Substitutions in a minibinder against a flavodoxin-like fold protein

Target, a flavodoxin-like fold domain-containing protein from an Acidimicrobiaceae bacterium: MRASTPPSSLAPSDFKSPTIQSRRSTSSTLEGLGYPPAVRFVVLHAHPQQDCLNVVLRDRVVETLERAGHDVQVVRLTQGESIDGVSVVGAQGLVLVYPTWWGGLPAPMLGWVQRELGAWIDGAADLATSPLRTVRHLVAVTTHGSTRWVNWLQGEPGRHLLGRSVARLCAPGTRLRWVALYGVDQRSPAEVSAFVDGAAAEVAPIAA

Starting binder, 77 residues: SFIDEVVDEIGDDDDDETREMKRDTRVALEFFLENGVEASKSEFKKYIRKHIGDLYIDFDIDYMYDYFREKYKKYAQ

Co-folded model of the target and the binder:
Amino acid sequence: MRASTPPSSLAPSDFKSPTIQSRRSTSSTLEGLGYPPAVRFVVLHAHPQQDCLNVVLRDRVVETLERAGHDVQVVRLTQGESIDGVSVVGAQGLVLVYPTWWGGLPAPMLGWVQRELGAWIDGAADLATSPLRTVRHLVAVTTHGSTRWVNWLQGEPGRHLLGRSVARLCAPGTRLRWVALYGVDQRSPAEVSAFVDGAAAEVAPIAA
Amino acid sequence: SFIDEVVDEIGDDDDDETREMKRDTRVALEFFLENGVEASKSEFKKYIRKHIGDLYIDFDIDYMYDYFREKYKKYAQ
């Protein structure tokens, strides 16, 4: 369990954290040399205890993005704790890796959405100030106990939250890439391995 | 009609996945219109495999049979 609440005193905005600012300073070295800025990804990972597939998916996604030359920050969201002041401001990619709970996001990830994005989702804040305004690549990598047909019939609330409400907060034209395994308990190890490879293939062509 | 009460028509703005799901759902509903509430799960599974192929695992097909049979039963009352 991360002790993930650093002192937050003078963040430049309500949606930024001083801790995240120091990491972005490291990435700016390439910009000073005339190269385009590195594409920065934030990978949000909800980790239920002992879910090895979710960890395998996270690690494969991170590995793939790093091999493509991207700057990747990984954030583990835990149930029942205040989330560290992780700033997504300036990120060009946002990847959510999680097991689906009750047709939607697990509680820590849903909490993150509500706390960090709620004002823009509700329309209370100007869309131009969205912390996701620079995000051009929005990806969900998720697993379901329920079947594809059942999820579709039940309304897919997590998919729609991300694909409609969250995507609208991203750069114009950004669409959710939905990478989902359904009926996970009914899949062979070969099918699970193919899904992991497919998730990597979805993020591999993303370019700056 | 029964089908239109359960699933919207395929719209021009639907993405490929939504079109696929709507088509597959309509196939499942057509089975009950053709065969009635007394048709067996085995007959349904054969029908799905014939018209859609092997896209869905047996768990999906079994669930869909129970779900759509109940929808049809209510419609036919």

The site was a mostly helical stretch of the target, where a hydrophobic patch of Trp149, Val150, Trp152 and Leu153 was bordered by Thr147, Arg148, Arg159 and Gln186. In the discussion below, residues numbered 147 and above are the target's, and those up to 77 are the binder's.

Binder helix 2 laid Met21 against both tryptophans and formed salt bridges to the arginines through Glu17 and Glu20. Helix 4 covered the patch with Tyr63, Met64, Tyr67 and Phe68, while its Asp60 hydrogen-bonded to Thr147. Each candidate was made from, and compared with, the best design up to that point, called the parent sequence. All structures and effects on binding were computational predictions, not measurements.

Candidate 1, T18D, left the predicted hold on the target looser than that of the parent sequence. Thr18, in helix 2, had no steady partner, and the aspartate variant could not be placed reliably, so the contacts did not explain the loss. The substitution was not kept.

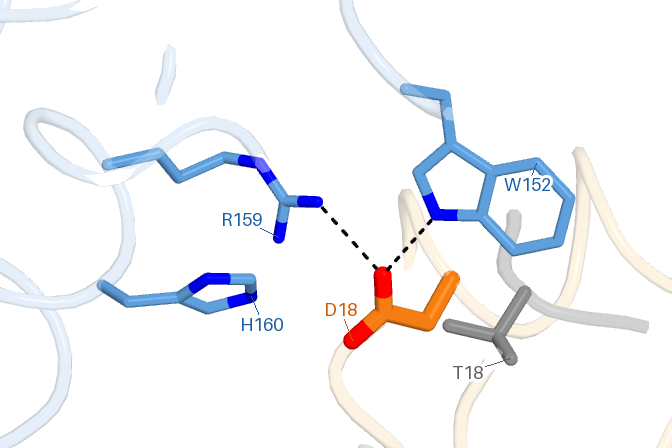
T18D near target Trp152, Arg159 and His160, with the old side chain in gray, the new one in orange and target residues in blue. These views use one predicted model apiece and draw its polar contacts as dashes; the text follows the consensus of the predictions, so the two can differ.

Candidate 2, E20P + I57T, was flagged for a large predicted loss of affinity. Glu20 had formed a salt bridge with Arg148, and loop residue Ile57 had only grazed Arg187. No dependable complex emerged. Proline removes the charge and tends to disrupt a helix, which made it a plausible cause, though the two substitutions were not separated.

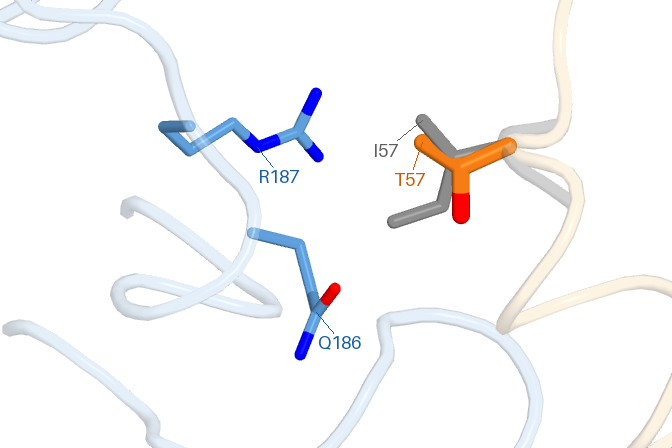
I57T near target Gln186 and Arg187, with the variant laid onto the earlier design's pose.

Candidate 3, A28S + I48Y, sharply lowered the computed affinity. Ala28 in helix 2 had rested against Trp149, which Ile48 in helix 3 just reached. The variant's position on the target was uncertain. A polar serine beside the indole ring, or a bulky tyrosine nearby, may have disturbed the packing.

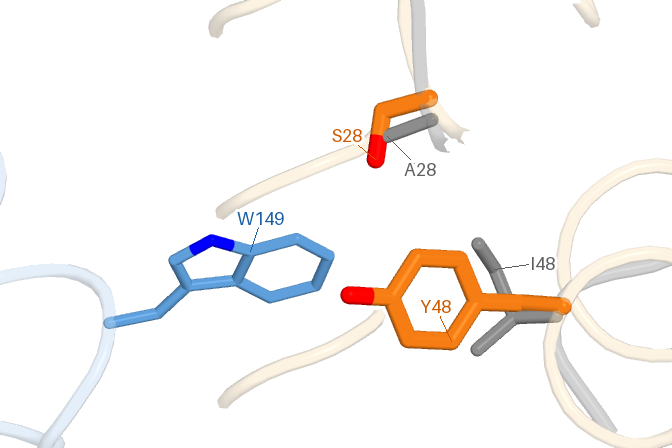
A28S + I48Y around target Trp149, with the variant superimposed on the earlier design's pose.

Candidate 4, D24L, left the modelled grip about as it was. Asp24 in helix 2 had only brushed Trp149, whereas leucine packed against it. Other contacts appeared, including a hydrogen bond from Asp60 to the Thr147 backbone, but Tyr56 lost its packing with Trp149. Gains and losses may have cancelled, and the starting design remained the parent sequence.

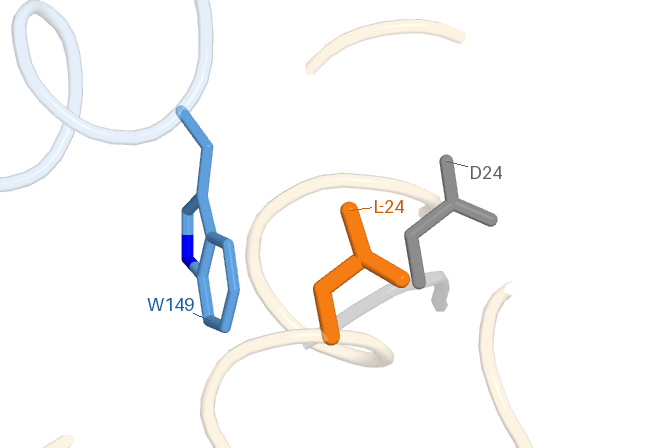
D24L beside target Trp149.

Candidate 5, T25N + F59K, registered a large predicted gain in affinity and became the parent sequence. Asn25 in helix 2 kept the hydrogen bond that threonine had made to Trp149. In helix 4, Lys59 gave up most of the phenylalanine's contact with Thr147 and Gln186. Elsewhere, Arg159 traded its salt bridge with Glu17 for one with Asp15 and a hydrogen bond with Thr18, which also settled against Trp152. Met64 lost contact with Val150, and Phe68 with Leu153. The binder may have seated itself better overall, but neither substitution could be credited alone.

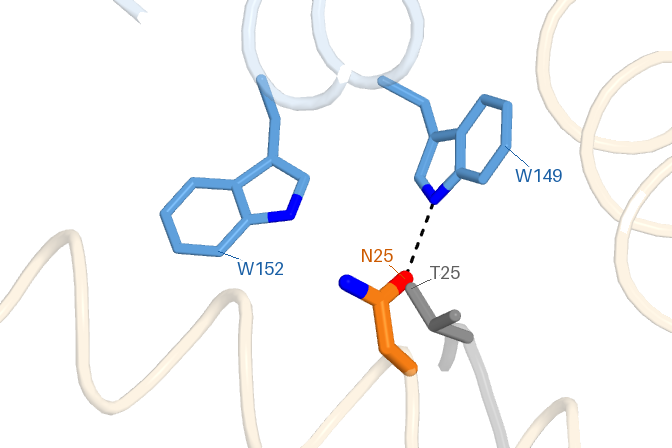
T25N beside target Trp149 and Trp152.

Candidate 6, N25H + L55K, greatly lowered the expected affinity. It replaced both the asparagine bonded to Trp149 and a loop leucine lying against Arg148, and gave no trustworthy binding arrangement. Histidine may have been too large for a spot that accepted threonine and asparagine, or the arginine may have repelled the lysine.

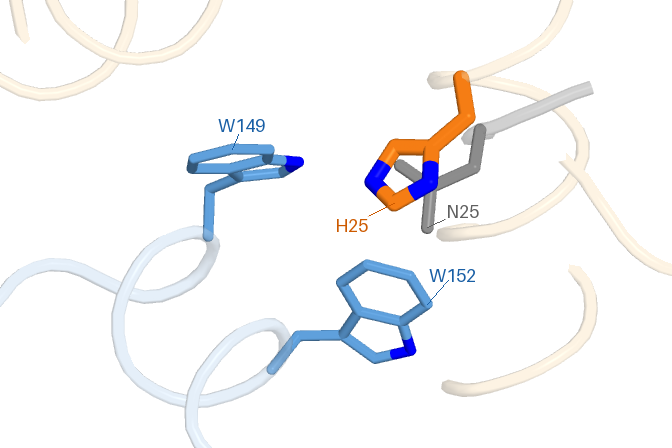
N25H beside target Trp149 and Trp152.

Candidate 7, E17Y + T18S, left the predicted hold far looser. Tyr17 gave up the glutamate's salt bridge with Arg148 but hydrogen-bonded to Glu156 and Tyr182 and lay against Arg159 and Trp178. Ser18 lost the threonine's packing with Trp152 and its bond to Arg159. Asp13 picked up Arg159, His160 and Arg164, while Glu20 lost its bridge to Arg148 and Lys22 left Trp152. The new contacts apparently did not make up for those lost around Arg148 and Trp152.

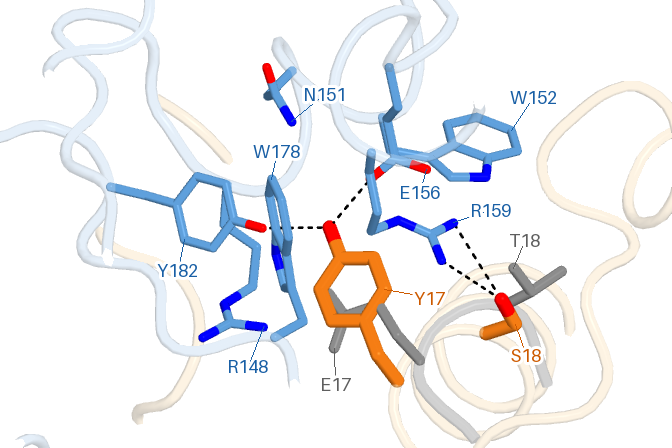
E17Y + T18S among target Arg148, Trp152, Glu156, Arg159, Trp178 and Tyr182.

Candidate 8, E17I, was flagged as a predicted affinity gain and was carried forward. Glu17 had bridged to Arg148, but it had also sat close to the like-charged Glu156. Isoleucine kept the contact with Arg159 and added one with Trp178, although Lys22 came away from Trp152. Relieving the repulsion and putting a compact hydrophobic group against the tryptophan probably outweighed the lost salt bridge.

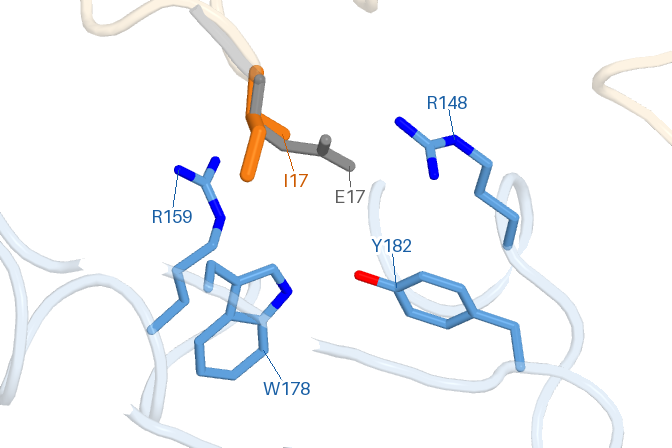
E17I among target Arg148, Arg159, Trp178 and Tyr182.

Candidate 9, G11Q + T18D, raised the computed affinity and became the parent sequence. Loop position 11 had no lasting target contact before or after. Where Thr18 had bonded only to Arg159, Asp18 formed salt bridges with Arg159 and Arg164 and hydrogen bonds with Trp152 and His160, despite lying near Glu156. Lys22 also returned to Trp152.

This network suggested that the aspartate drove the gain, though a contribution from Gln11 could not be excluded. T18D alone had fared worse in the starting design, where its neighbor was still Glu17. Removing that adjacent negative charge, or the earlier changes at 25 and 59, may have made the position receptive to it.

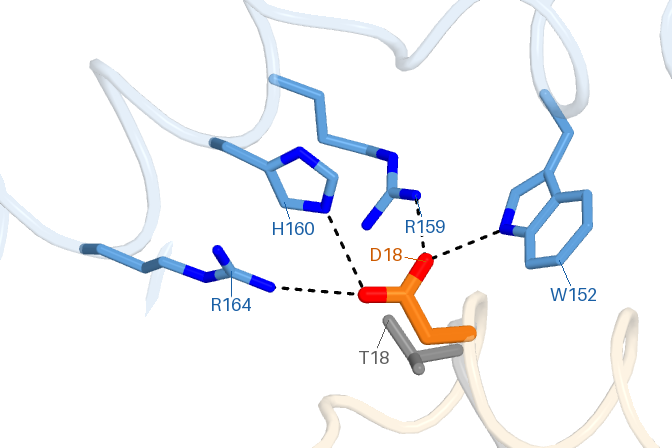
T18D among target Trp152, Arg159, His160 and Arg164.

Candidate 10, D60S, left the modelled grip much weaker. Asp60 had hydrogen-bonded to Thr147 and to the backbone of Arg148 and Trp149, as a carboxylate often does with the exposed amides at the start of a helix. The shorter, neutral serine scarcely reached any of them. A restored salt bridge from Glu20 to Arg148 and closer packing by Lys59 did not compensate. As the only substitution, it pointed to Asp60 as an anchor.

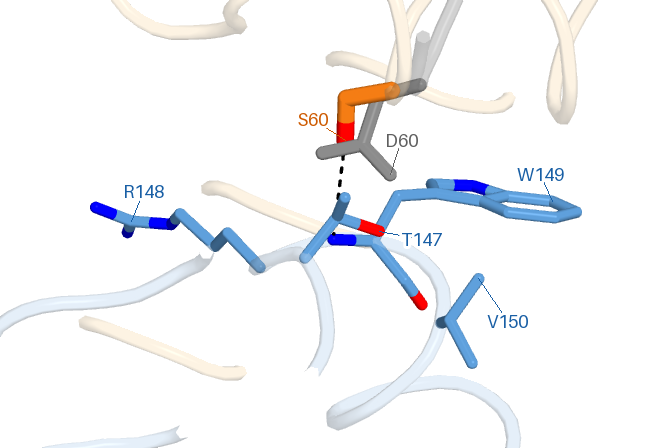
D60S beside target Thr147, Arg148, Trp149 and Val150.

Candidate 11, I17Y + L33E, registered a large predicted drop in affinity. Tyr17 hydrogen-bonded to Arg148 and Tyr182 and met Trp152 and Arg159, but lost the isoleucine's contact with Trp178. Arg19 also came near the like-charged Arg175. Position 33 in helix 2 stayed off the target, although a charge in place of leucine could have unsettled the binder's own fold. Either substitution might have been responsible.

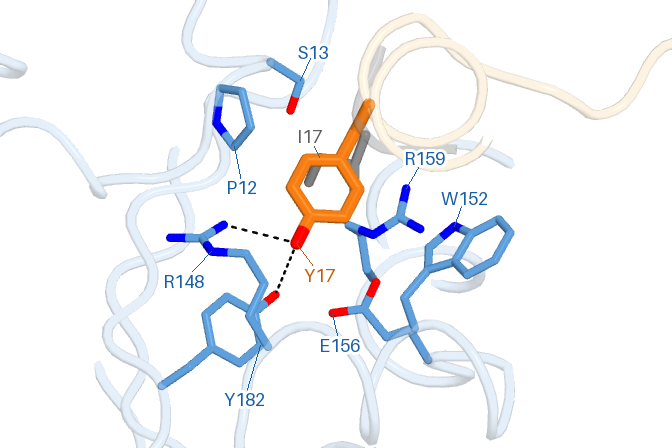
I17Y near target Arg148, Trp152, Glu156, Arg159 and Tyr182, with the old binder laid onto the new pose.

Candidate 12, I17E + D18T, lowered the expected affinity. With both starting residues restored, Glu17 regained Arg148 along with its closeness to Glu156. Thr18 touched Trp152 and bonded to Arg159, but lacked the aspartate's salt bridges and its bond to His160. Because Gln11 was still present, the result supported the value of Ile17 and Asp18 as a pair.

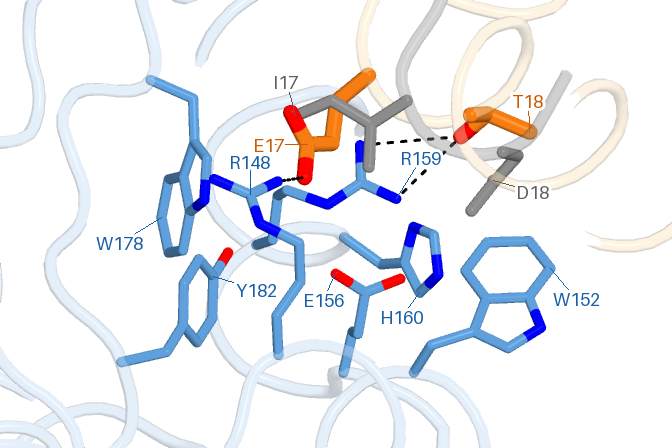
I17E + D18T among target Arg148, Trp152, Glu156, Arg159, His160 and Trp178.

Candidate 13, K59M, left the predicted hold essentially unchanged and was not adopted. Methionine lay against Thr147 and Gln186, which lysine had only skimmed. Phenylalanine had made the same contacts in the starting design, so packing here appeared to be worth little.

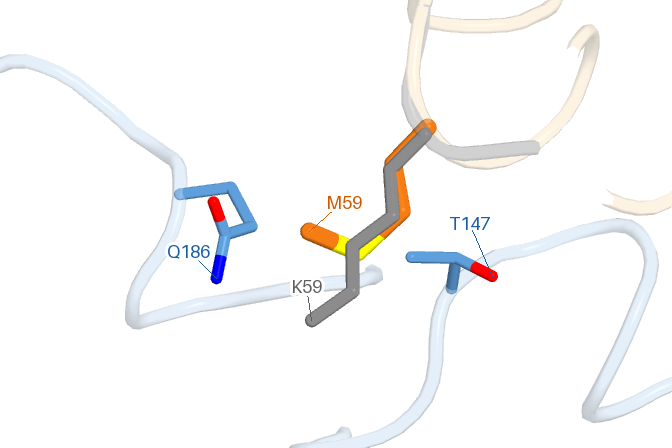
K59M beside target Thr147 and Gln186.

Candidate 14, I17F + D60E, was flagged for a steep loss of computed affinity. Phe17 kept Arg159 and Trp178 and spread onto Arg148, Trp152, Glu156 and Tyr182. Glu60 still bonded to Thr147 and the Arg148 backbone but lost both its backbone bond and its packing with Trp149. Given the D60S result, a misplaced carboxylate was a likely cause, though crowding by the ring was also possible.

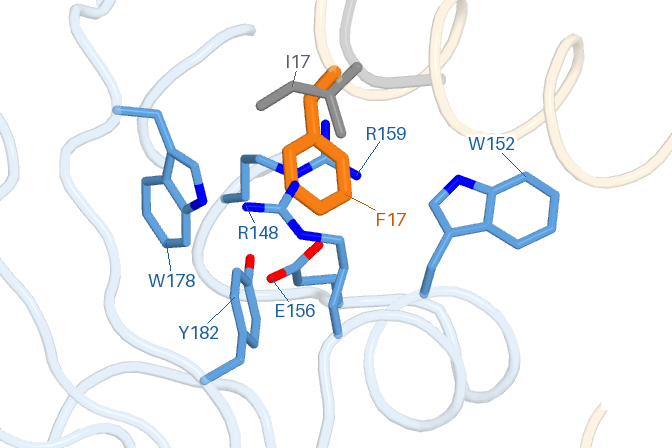
I17F among target Arg148, Trp152, Glu156, Arg159, Trp178 and Tyr182.

Candidate 15, F68L, reduced the modelled affinity. Both side chains reached Trp149 from helix 4, and Lys59 gained contact with Gln186, so the contacts offered no clear explanation. The larger aromatic ring may have filled the space beside the tryptophan better.

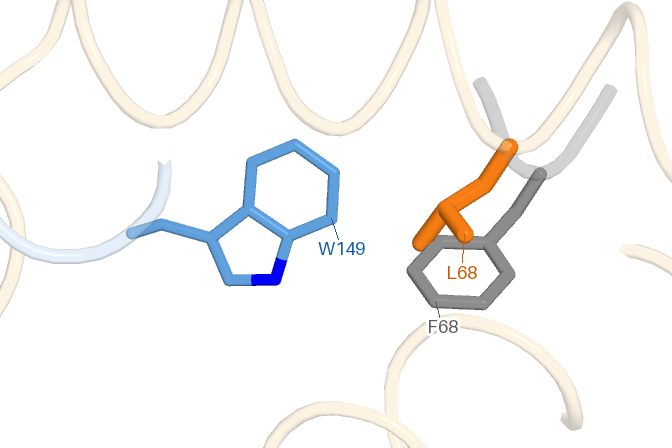
F68L beside target Trp149.

Candidate 16, M21L + K59N, left the predicted hold looser. Met21 had spanned Arg148, Trp149 and Trp152, whereas the shorter, branched leucine reached only Trp152. Asn59 added a hydrogen bond to Gln186, and Glu20 bridged to Arg148 again. Since position 59 had tolerated change before, the loss of methionine's reach was the likelier cause, but it was not tested alone.

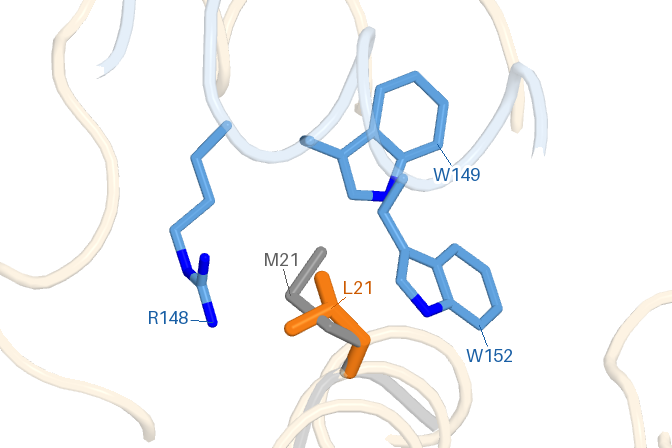
M21L beside target Arg148, Trp149 and Trp152.

The best design overall was candidate 9, which carried G11Q + E17I + T18D + T25N + F59K. It was predicted to bind far better than the starting design, and its interface was modelled with confidence.

Final binder: SFIDEVVDEIQDDDDDIDREMKRDNRVALEFFLENGVEASKSEFKKYIRKHIGDLYIDKDIDYMYDYFREKYKKYAQ

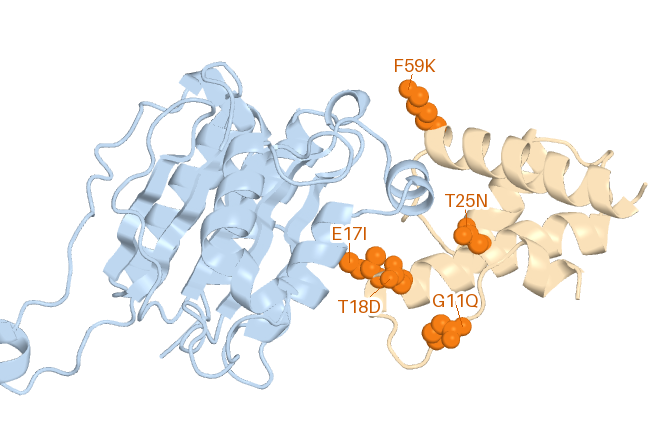
The whole final complex, with the target in pale blue, the binder in pale orange and side chains that differ from the start as orange spheres.

The predictions favored a binder that enclosed target Trp149 in hydrophobic side chains and secured the surrounding site with well-placed aspartates. The enclosure drew on a long, flexible Met21 and an aromatic Phe68, together with Tyr56, Tyr63, Met64 and Tyr67, which were never varied. Asn25 supplied a small hydrogen-bonding partner. Position 60 did best with aspartate against Thr147 and the backbone of Arg148 and Trp149. A compact hydrophobic residue at 17 suited Arg159 and Trp178, and with isoleucine there, an aspartate at 18 engaged Trp152, Arg159, His160 and Arg164. Position 59 accepted lysine or methionine about equally.

The predictions disfavored shrinking Asp60 or Phe68 and leaving an acidic residue at 17 near Glu156. On the weaker evidence of paired substitutions, they also argued against aromatic rings at 17, proline at 20, leucine at 21, histidine at 25 and glutamate at 60. Added contacts did not reliably improve predicted binding, particularly when existing ones around Trp149 and Trp152 were lost.